Substitutions in a minibinder against a rubrerythrin diiron-binding domain protein

The target is a rubrerythrin diiron-binding domain-containing protein from the bacterial division WOR-3.

Target sequence: MKQSEAIKGLETALQAELNGIEFYRLAAEKTTDPKGKKVFEMLATDEYKHFETLQKQYASLTKKNEWEIIDVGEASALEGESPIYSLELKERVKGKHFEMTALSIGTLLESNSIDFYRRMKEESDDPAAVKLYSQLQKWEEGHLEALTKQLNLIKEEYWAEQRFSPLF

Starting binder sequence: MDRIFESFRAYPNFNYDEAKQILDILKQVPDGAISEEAIERLERALERSKDGMTVEEFRQFLRELLDVLE

A model of the two together, with the target as the first chain:
Amino acid sequence: MKQSEAIKGLETALQAELNGIEFYRLAAEKTTDPKGKKVFEMLATDEYKHFETLQKQYASLTKKNEWEIIDVGEASALEGESPIYSLELKERVKGKHFEMTALSIGTLLESNSIDFYRRMKEESDDPAAVKLYSQLQKWEEGHLEALTKQLNLIKEEYWAEQRFSPLF
Amino acid sequence: MDRIFESFRAYPNFNYDEAKQILDILKQVPDGAISEEAIERLERALERSKDGMTVEEFRQFLRELLDVLE
Repeated sequence: MKQSEAIKGLETALQAELNGIEFYRLAAEKTTDPKGKKVFEMLATDEYKHFETLQKQYASLTKKNEWEIIDVGEASALEGESPIYSLELKERVKGKHFEMTALSIGTLLESNSIDFYRRMKEESDDPAAVKLYSQLQKWEEGHLEALTKQLNLIKEEYWAEQRFSPLF
Repeated sequence: MDRIFESFRAYPNFNYDEAKQILDILKQVPDGAISEEAIERLERALERSKDGMTVEEFRQFLRELLDVLE
């Protein structure tokens, strides 16, 4: 990959991370369920870590014409949060439309990022670039898995309530 | 432009394509949860940016979309 293409790749990555940060922060702001809010806040924090790492790499490539070897760290500990969503979630039928929609958008954004980072990894020649994009791809795959699990849990609760609602 | 640049989703096209995908998700919310007028406003905003969407336009689109969801 030529340097001009590598720079464009980093610029695209920075833009995608900014869009993700904005989305997850807005979703956290508007989510009423405390556990759902915390999930979106943790995702926004992770996207910000990606953004900072990519900024550092962008500066190194544009100012020094070299890739730095950077470890991106680890994903936020979603497993350190409650292992289940509270049973109180059954009480918030109207909030489920927001959460289902926001989680669906999150899975879209993560899927797009995974595909992008995989392609950048495959097209990169520099071992530091390959390492960066491989770590980001793996991190975003973890996000997609977490979001998909949560979306499926909420969908099951939503469908169960719709099926068992009395006509009267 | 070759496939690599299309895969990077050139800055104007990247945001528009994502905004369109996001609006399609919003339209899957069951009837009555989101007004048809709100969806039409978002569709008009998207159409105005069909030739490219800036980062600022994308952020504004997201705010409006999430405001509709409450």

All structures and binding effects described here are computed predictions, and none has been measured.

The first mutant changes Phe14 to Glu in the binder's second helix, and predicted affinity is about the same. The phenylalanine rests against target Ala16, whereas the glutamate only grazes target Thr12. The aromatic ring therefore seems dispensable in this background. The starting design remains the parent sequence, on which the next substitution is made.

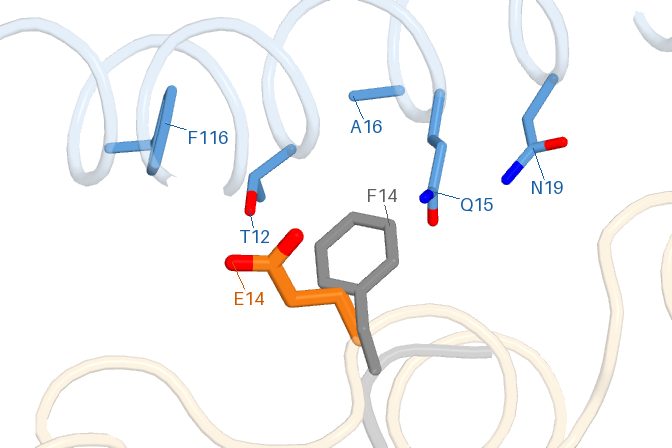
Binder Phe14 to Glu, with the old side chain in gray, the new one in orange, and target Thr12, Gln15, Ala16, Asn19 and Phe116 in blue. In every panel, a dashed line is a polar contact in that particular model; the text follows the consensus of the predictions, so the two can differ.

Changing Val55 to His, in the binder's fourth helix, raises predicted affinity. Valine hardly reaches target Gln15, while histidine hydrogen bonds to target Gln15 and Asn19 and lies against target Leu18. Elsewhere, binder Met1 gains contact with target Leu18, and binder Asn15 with target Gln15. The larger side chain probably fills space that valine leaves open, though this mutant cannot separate packing from hydrogen bonding. His55 joins the parent sequence.

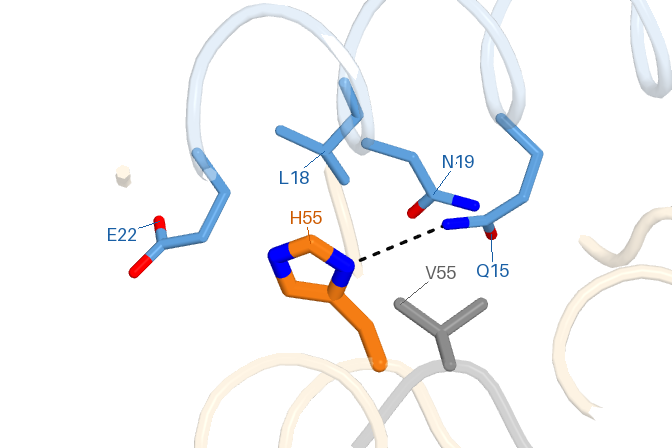
Binder Val55 to His, shown with target Gln15, Leu18, Asn19 and Glu22.

With Phe14 to Arg, predicted affinity is lower. In this parent sequence the ring sits against target Thr12, Gln15 and Ala16, but arginine makes only glancing contact with target Ala16, Asn112, Ser113 and Phe116. Binder Met1, Phe8 and Asn15 also lose packing, although binder Glu18 gains a hydrogen bond to target Asn112. Since glutamate is tolerated in the starting design, arginine's length or positive charge may matter more than the loss of the ring. Phe14 stays.

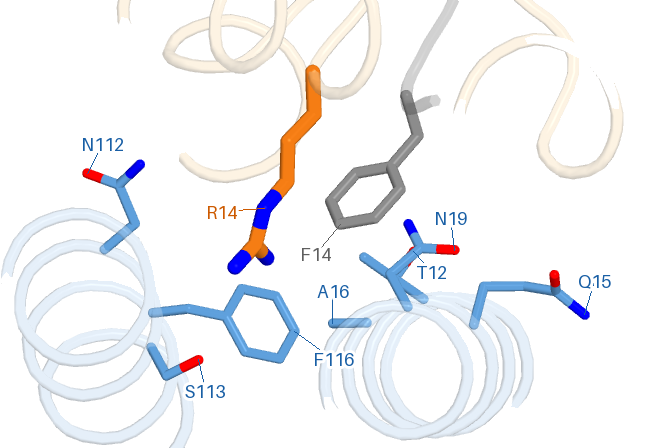
Binder Phe14 to Arg, among target residues including Thr12, Gln15, Ala16, Asn112 and Phe116.

Ile4 to Arg, in the binder's first helix, leaves predicted affinity essentially unchanged. Isoleucine touches target Gln55, and arginine finds no lasting partner. Binder Pro30 also loses its contact with target His97. Neither contact appears to contribute much, and the substitution is not kept.

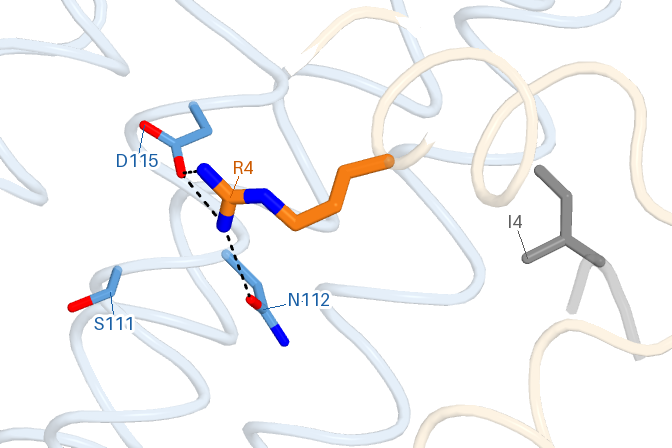
Binder Ile4 to Arg, with the old binder overlaid on the new pose and target Ser111, Asn112 and Asp115 drawn.

The next mutant carries Ala33 to Tyr in a binder loop, and its predicted affinity is similar to that of the parent sequence. Both side chains meet target His97, so the much larger ring finds no additional partner. Binder His55 trades its hydrogen bond to target Asn19 for one to target Glu22, and binder Met1 and Phe8 lose packing. These shifts have no clear net effect, and Ala33 is retained.

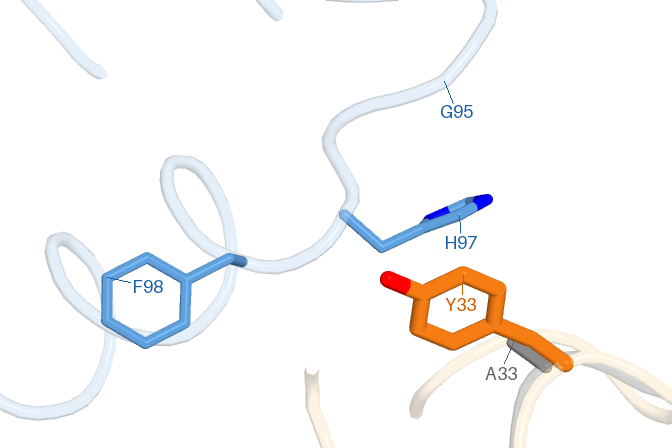
Binder Ala33 to Tyr, beside target Gly95, His97 and Phe98.

For Asn15 to Gln, in the binder's second helix, predicted affinity drops. Asparagine both nestles against target Gln15 and hydrogen bonds to target Asn19, while glutamine keeps only the hydrogen bond. Binder His55 loses its bond to target Gln15, and binder Met1 and Phe8 lose packing, as new contacts form at binder Ile4, Phe5 and Glu18. The extra methylene may disturb a closely fitted polar cluster even though the amide group is preserved. The parent sequence keeps Asn15.

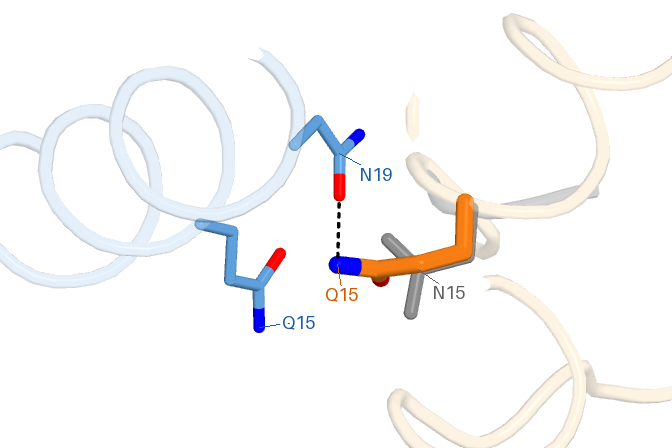
Binder Asn15 to Gln, shown with target Gln15 and Asn19.

Glu70 to Gln, at the binder's C-terminus, gives higher predicted affinity. Glutamate lies against target Lys30 and forms a salt bridge with it. Glutamine keeps the packing and hydrogen bonds to that lysine's backbone instead, while binder Val29 loses contact with target His97. Binder Asp67 also pairs with target Lys30, so a second acid may add little, and a neutral amide able to donate a hydrogen bond may suit the spot better. Gln70 is carried forward alongside His55.

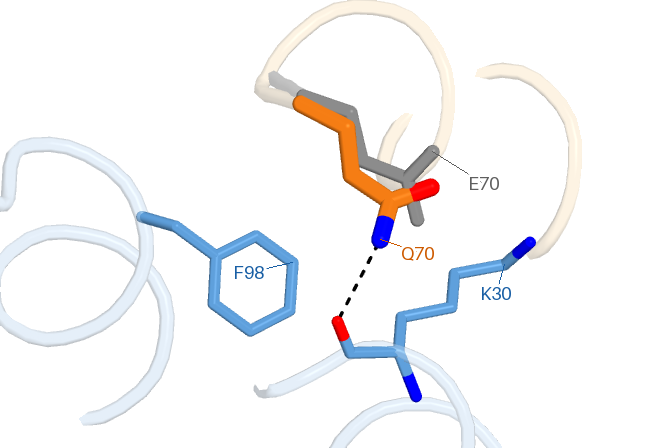
Binder Glu70 to Gln, next to target Lys30 and Phe98.

Ala33 to Tyr, now made on the parent sequence containing Gln70, produces no clear change in predicted affinity. Here alanine has no consistent contact with the target, and tyrosine reaches target His97. Adding a contact at this edge of the site seems to bring little, and the substitution is set aside.

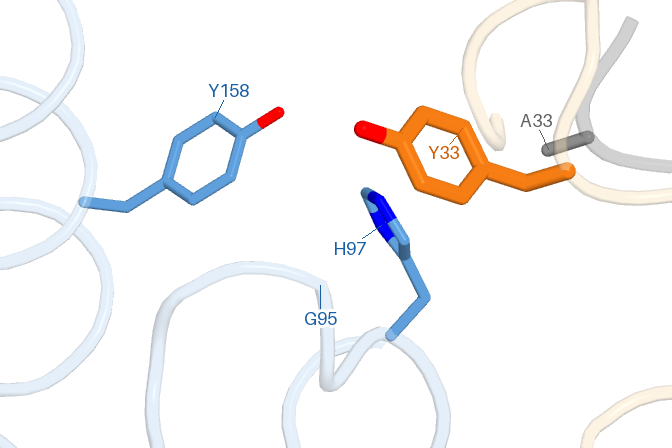
Binder Ala33 to Tyr, shown with target Gly95, His97 and Tyr158.

With Leu66 to Glu, in the binder's fourth helix, predicted affinity is much lower. Leucine sits among target Phe23, Leu26, Lys30 and Phe98. Glutamate still touches Leu26 and Lys30, but loses the aromatic partners and brings its negative charge close to target Glu29. Binder Phe14, His55 and Arg63 lose packing too, while binder Tyr11 gains contact with target Phe116. The likely cost is a charge placed in a hydrophobic patch, compounded by repulsion from a neighboring acid. Leu66 stays.

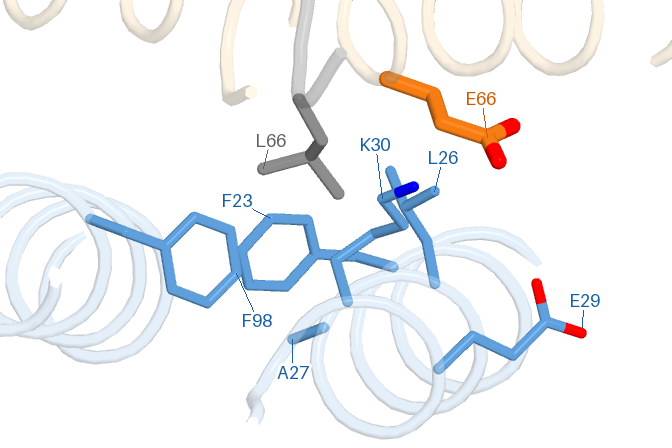
Binder Leu66 to Glu, among target Phe23, Leu26, Ala27, Glu29, Lys30 and Phe98.

Tyr11 to Leu, in the loop between the binder's first two helices, leaves predicted affinity about level. Tyrosine leans on target Thr12. Leucine touches target Glu11, Thr12 and Gln15, and its backbone hydrogen bonds to that glutamine. Binder Ile4 and Asn15 gain contacts as well, but binder His55 loses its bond to target Asn19 and its packing against target Glu22. The gains and losses may offset each other, and Tyr11 is retained.

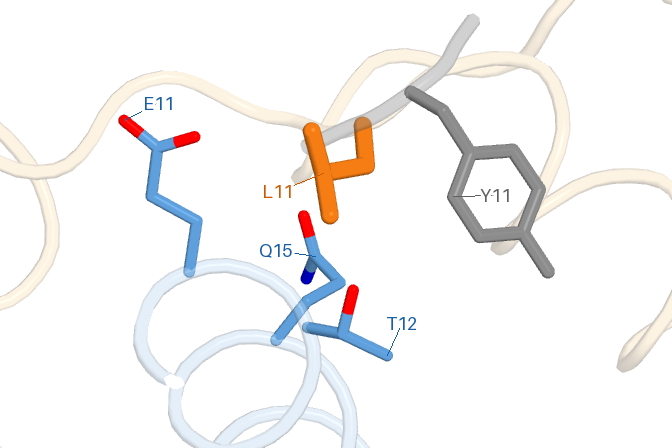
Binder Tyr11 to Leu, with the old binder overlaid on the new pose and target Glu11, Thr12 and Gln15 drawn.

Repeating Ile4 to Arg on the current parent sequence makes no appreciable difference to predicted affinity. Isoleucine has no stable target partner in this model, and arginine merely brushes target Gln55. This fits a position on the fringe of the interface, and the substitution is not adopted.

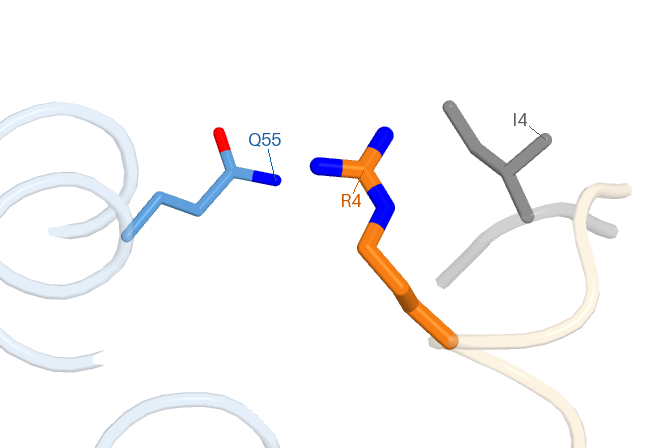
Binder Ile4 to Arg near target Gln55, with the old binder superimposed on the new pose.

The mutant with Ile25 to Val, in the binder's second helix, has about the same predicted affinity as the parent sequence. Isoleucine spans target Ser104, Ile105 and Leu108, while valine, one carbon smaller, keeps Ser104 and Ile105. A branched hydrophobic side chain seems sufficient here even without reaching target Leu108. Ile25 remains.

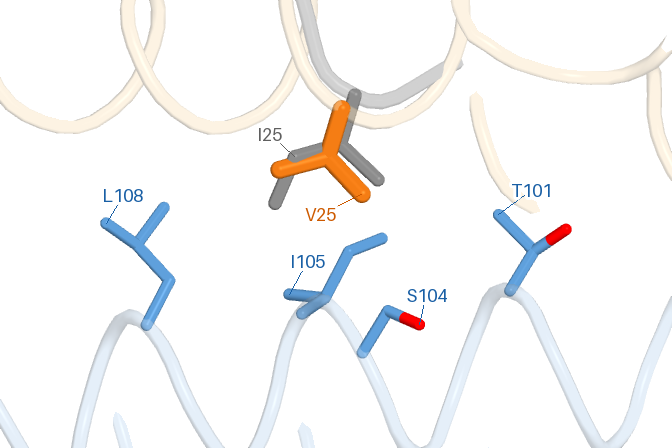
Binder Ile25 to Val, facing target Thr101, Ser104, Ile105 and Leu108.

On changing binder His55 to Phe, predicted affinity holds steady. Phenylalanine preserves the packing against target Leu18 and Glu22 but cannot make histidine's hydrogen bonds to target Gln15 and Asn19. Binder Val29 regains contact with target His97. The earlier advantage over valine may thus come mainly from a ring filling the space, or the more hydrophobic ring may compensate for the missing bonds. The parent sequence keeps His55.

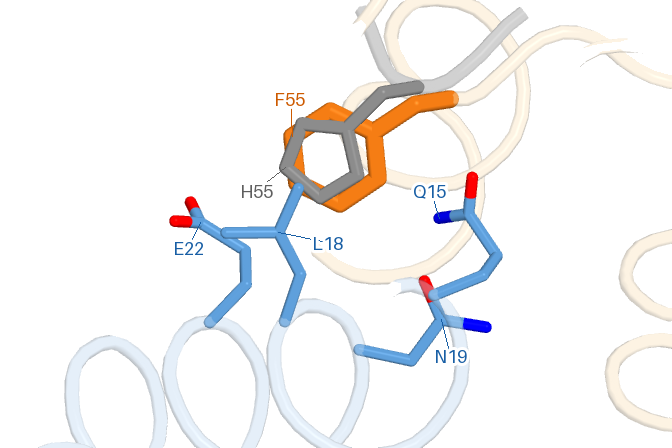
Binder His55 to Phe, shown with target Gln15, Leu18, Asn19 and Glu22.

Glu18 to Asp, in the binder's second helix, lowers predicted affinity sharply. Glutamate hydrogen bonds to target Asn19 and lies along target Leu109. Aspartate does neither, bonding to target Asn112 instead. Nearby, binder Phe14 loses packing against target Gln15 and Ala16, and binder Asn15 against target Gln15. New packing by binder His55 and a salt bridge from binder Arg63 to target Glu22 do not make up the difference. Because the charge is unchanged, shorter reach is the likely cause. Glu18 is retained.

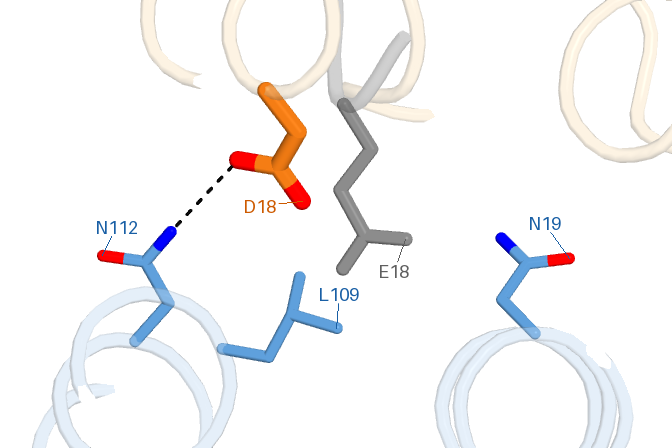
Binder Glu18 to Asp, beside target Asn19, Leu109 and Asn112.

With Glu18 to Thr, predicted affinity falls below that of the parent sequence. Threonine loses the hydrogen bond to target Asn19 and only skims target Leu109, which again suggests that a short side chain cannot span the gap. The penalty is smaller than for aspartate, perhaps because the neighboring contacts survive. Threonine is not carried forward.

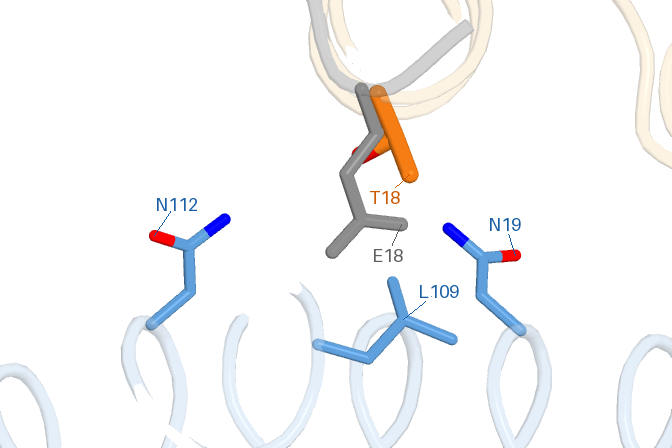
Binder Glu18 to Thr, shown with target Asn19, Leu109 and Asn112.

Leu62 to Met, in the binder's fourth helix, has little effect on predicted affinity. Leucine contacts target Glu22 and Phe23, and methionine keeps only Phe23. Binder His55 also loses its packing against target Glu22. Hydrophobic contact with target Phe23 may be what counts, and either side chain supplies it. Leu62 stays in the parent sequence.

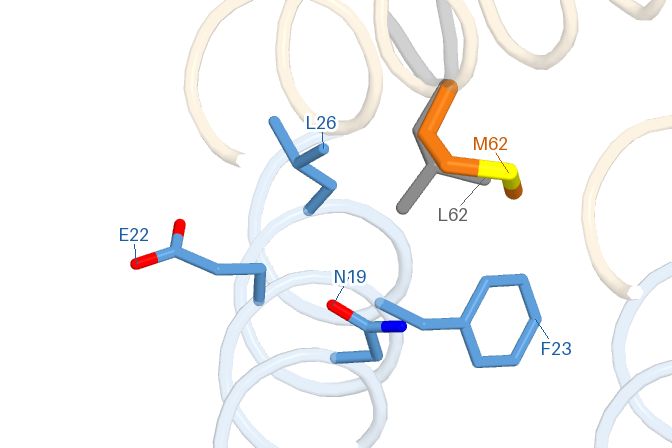
Binder Leu62 to Met, facing target Asn19, Glu22, Phe23 and Leu26.

The binder substitution Glu18 to Trp results in lower predicted affinity. Tryptophan spreads over target Ala16, Asn19, Leu109 and Asn112, but lacks glutamate's hydrogen bond to Asn19. Every replacement tried at this position loses that bond, which suggests that the site needs both reach and a suitably placed polar group, and that bulk alone is insufficient. Glu18 is kept.

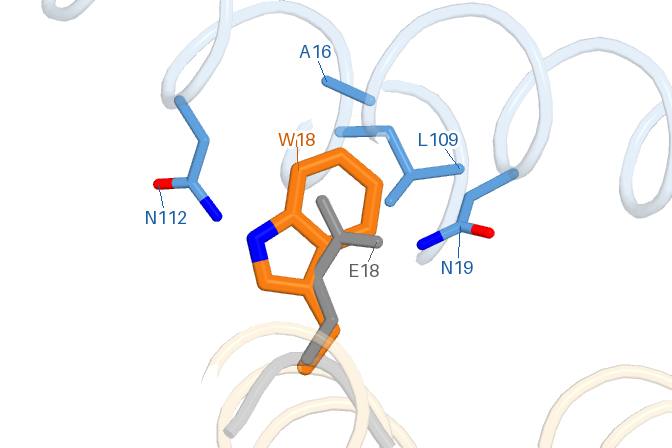
Binder Glu18 to Trp, among target Ala16, Asn19, Leu109 and Asn112.

For Leu69 to Asn, at the end of the binder's fourth helix, predicted affinity is far lower. Leucine fits against target Phe98 and Thr101, whereas asparagine makes only faint contact with target Lys94, His97 and Phe98. Farther away, binder Asn15 loses its packing against target Gln15, and binder His55 its hydrogen bond to the same residue. A polar amide is probably a poor match for this largely hydrophobic surface. Leu69 stays.

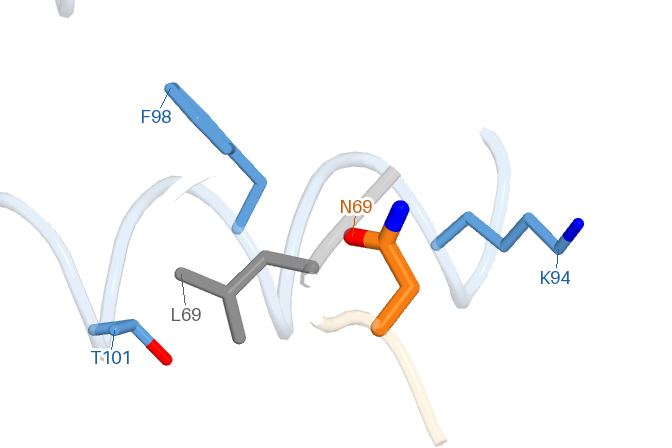
Binder Leu69 to Asn, next to target Lys94, Phe98 and Thr101.

The best design overall carries Val55 to His and Glu70 to Gln. Its predicted affinity is much higher than that of the starting design, and its interface is modelled with confidence.

Final binder sequence: MDRIFESFRAYPNFNYDEAKQILDILKQVPDGAISEEAIERLERALERSKDGMTHEEFRQFLRELLDVLQ

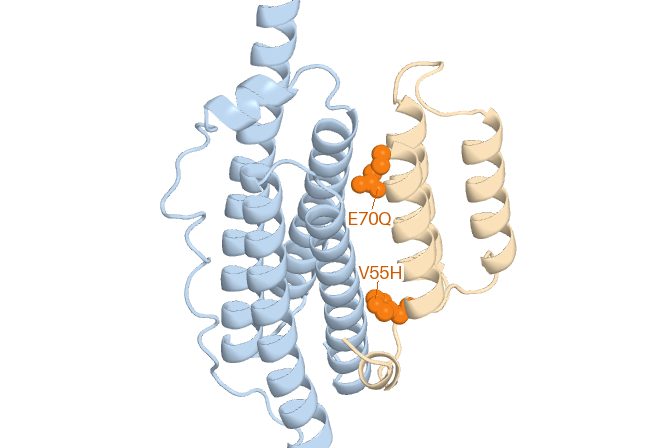
The whole final complex, with the target in pale blue, the binder in pale orange, and the substituted binder side chains His55 and Gln70 as orange spheres.

Against this target, the predictions favor a binder whose second and fourth helices carry most of the interface. Hydrophobic side chains are favored at binder positions 66 and 69, where leucines together cover target Phe23, Leu26, Phe98 and Thr101. Other hydrophobic positions allow some latitude: leucine or methionine at 62 against target Phe23, and isoleucine or valine at 25 against target Ser104 and Ile105.

Around target Gln15 and Asn19, the predictions favor closely fitted polar side chains, namely binder Asn15 and Glu18, together with a ring at position 55, either histidine or phenylalanine, that reaches target Leu18. Beside target Lys30, they prefer glutamine to glutamate at binder position 70, with binder Asp67 supplying the salt bridge. The substitutions tried at binder positions 4, 11 and 33 make little difference. To preserve predicted affinity, the binder should avoid an acid at 66, a small polar residue at 69, arginine at 14, a longer amide at 15, and a shorter or much bulkier side chain at 18.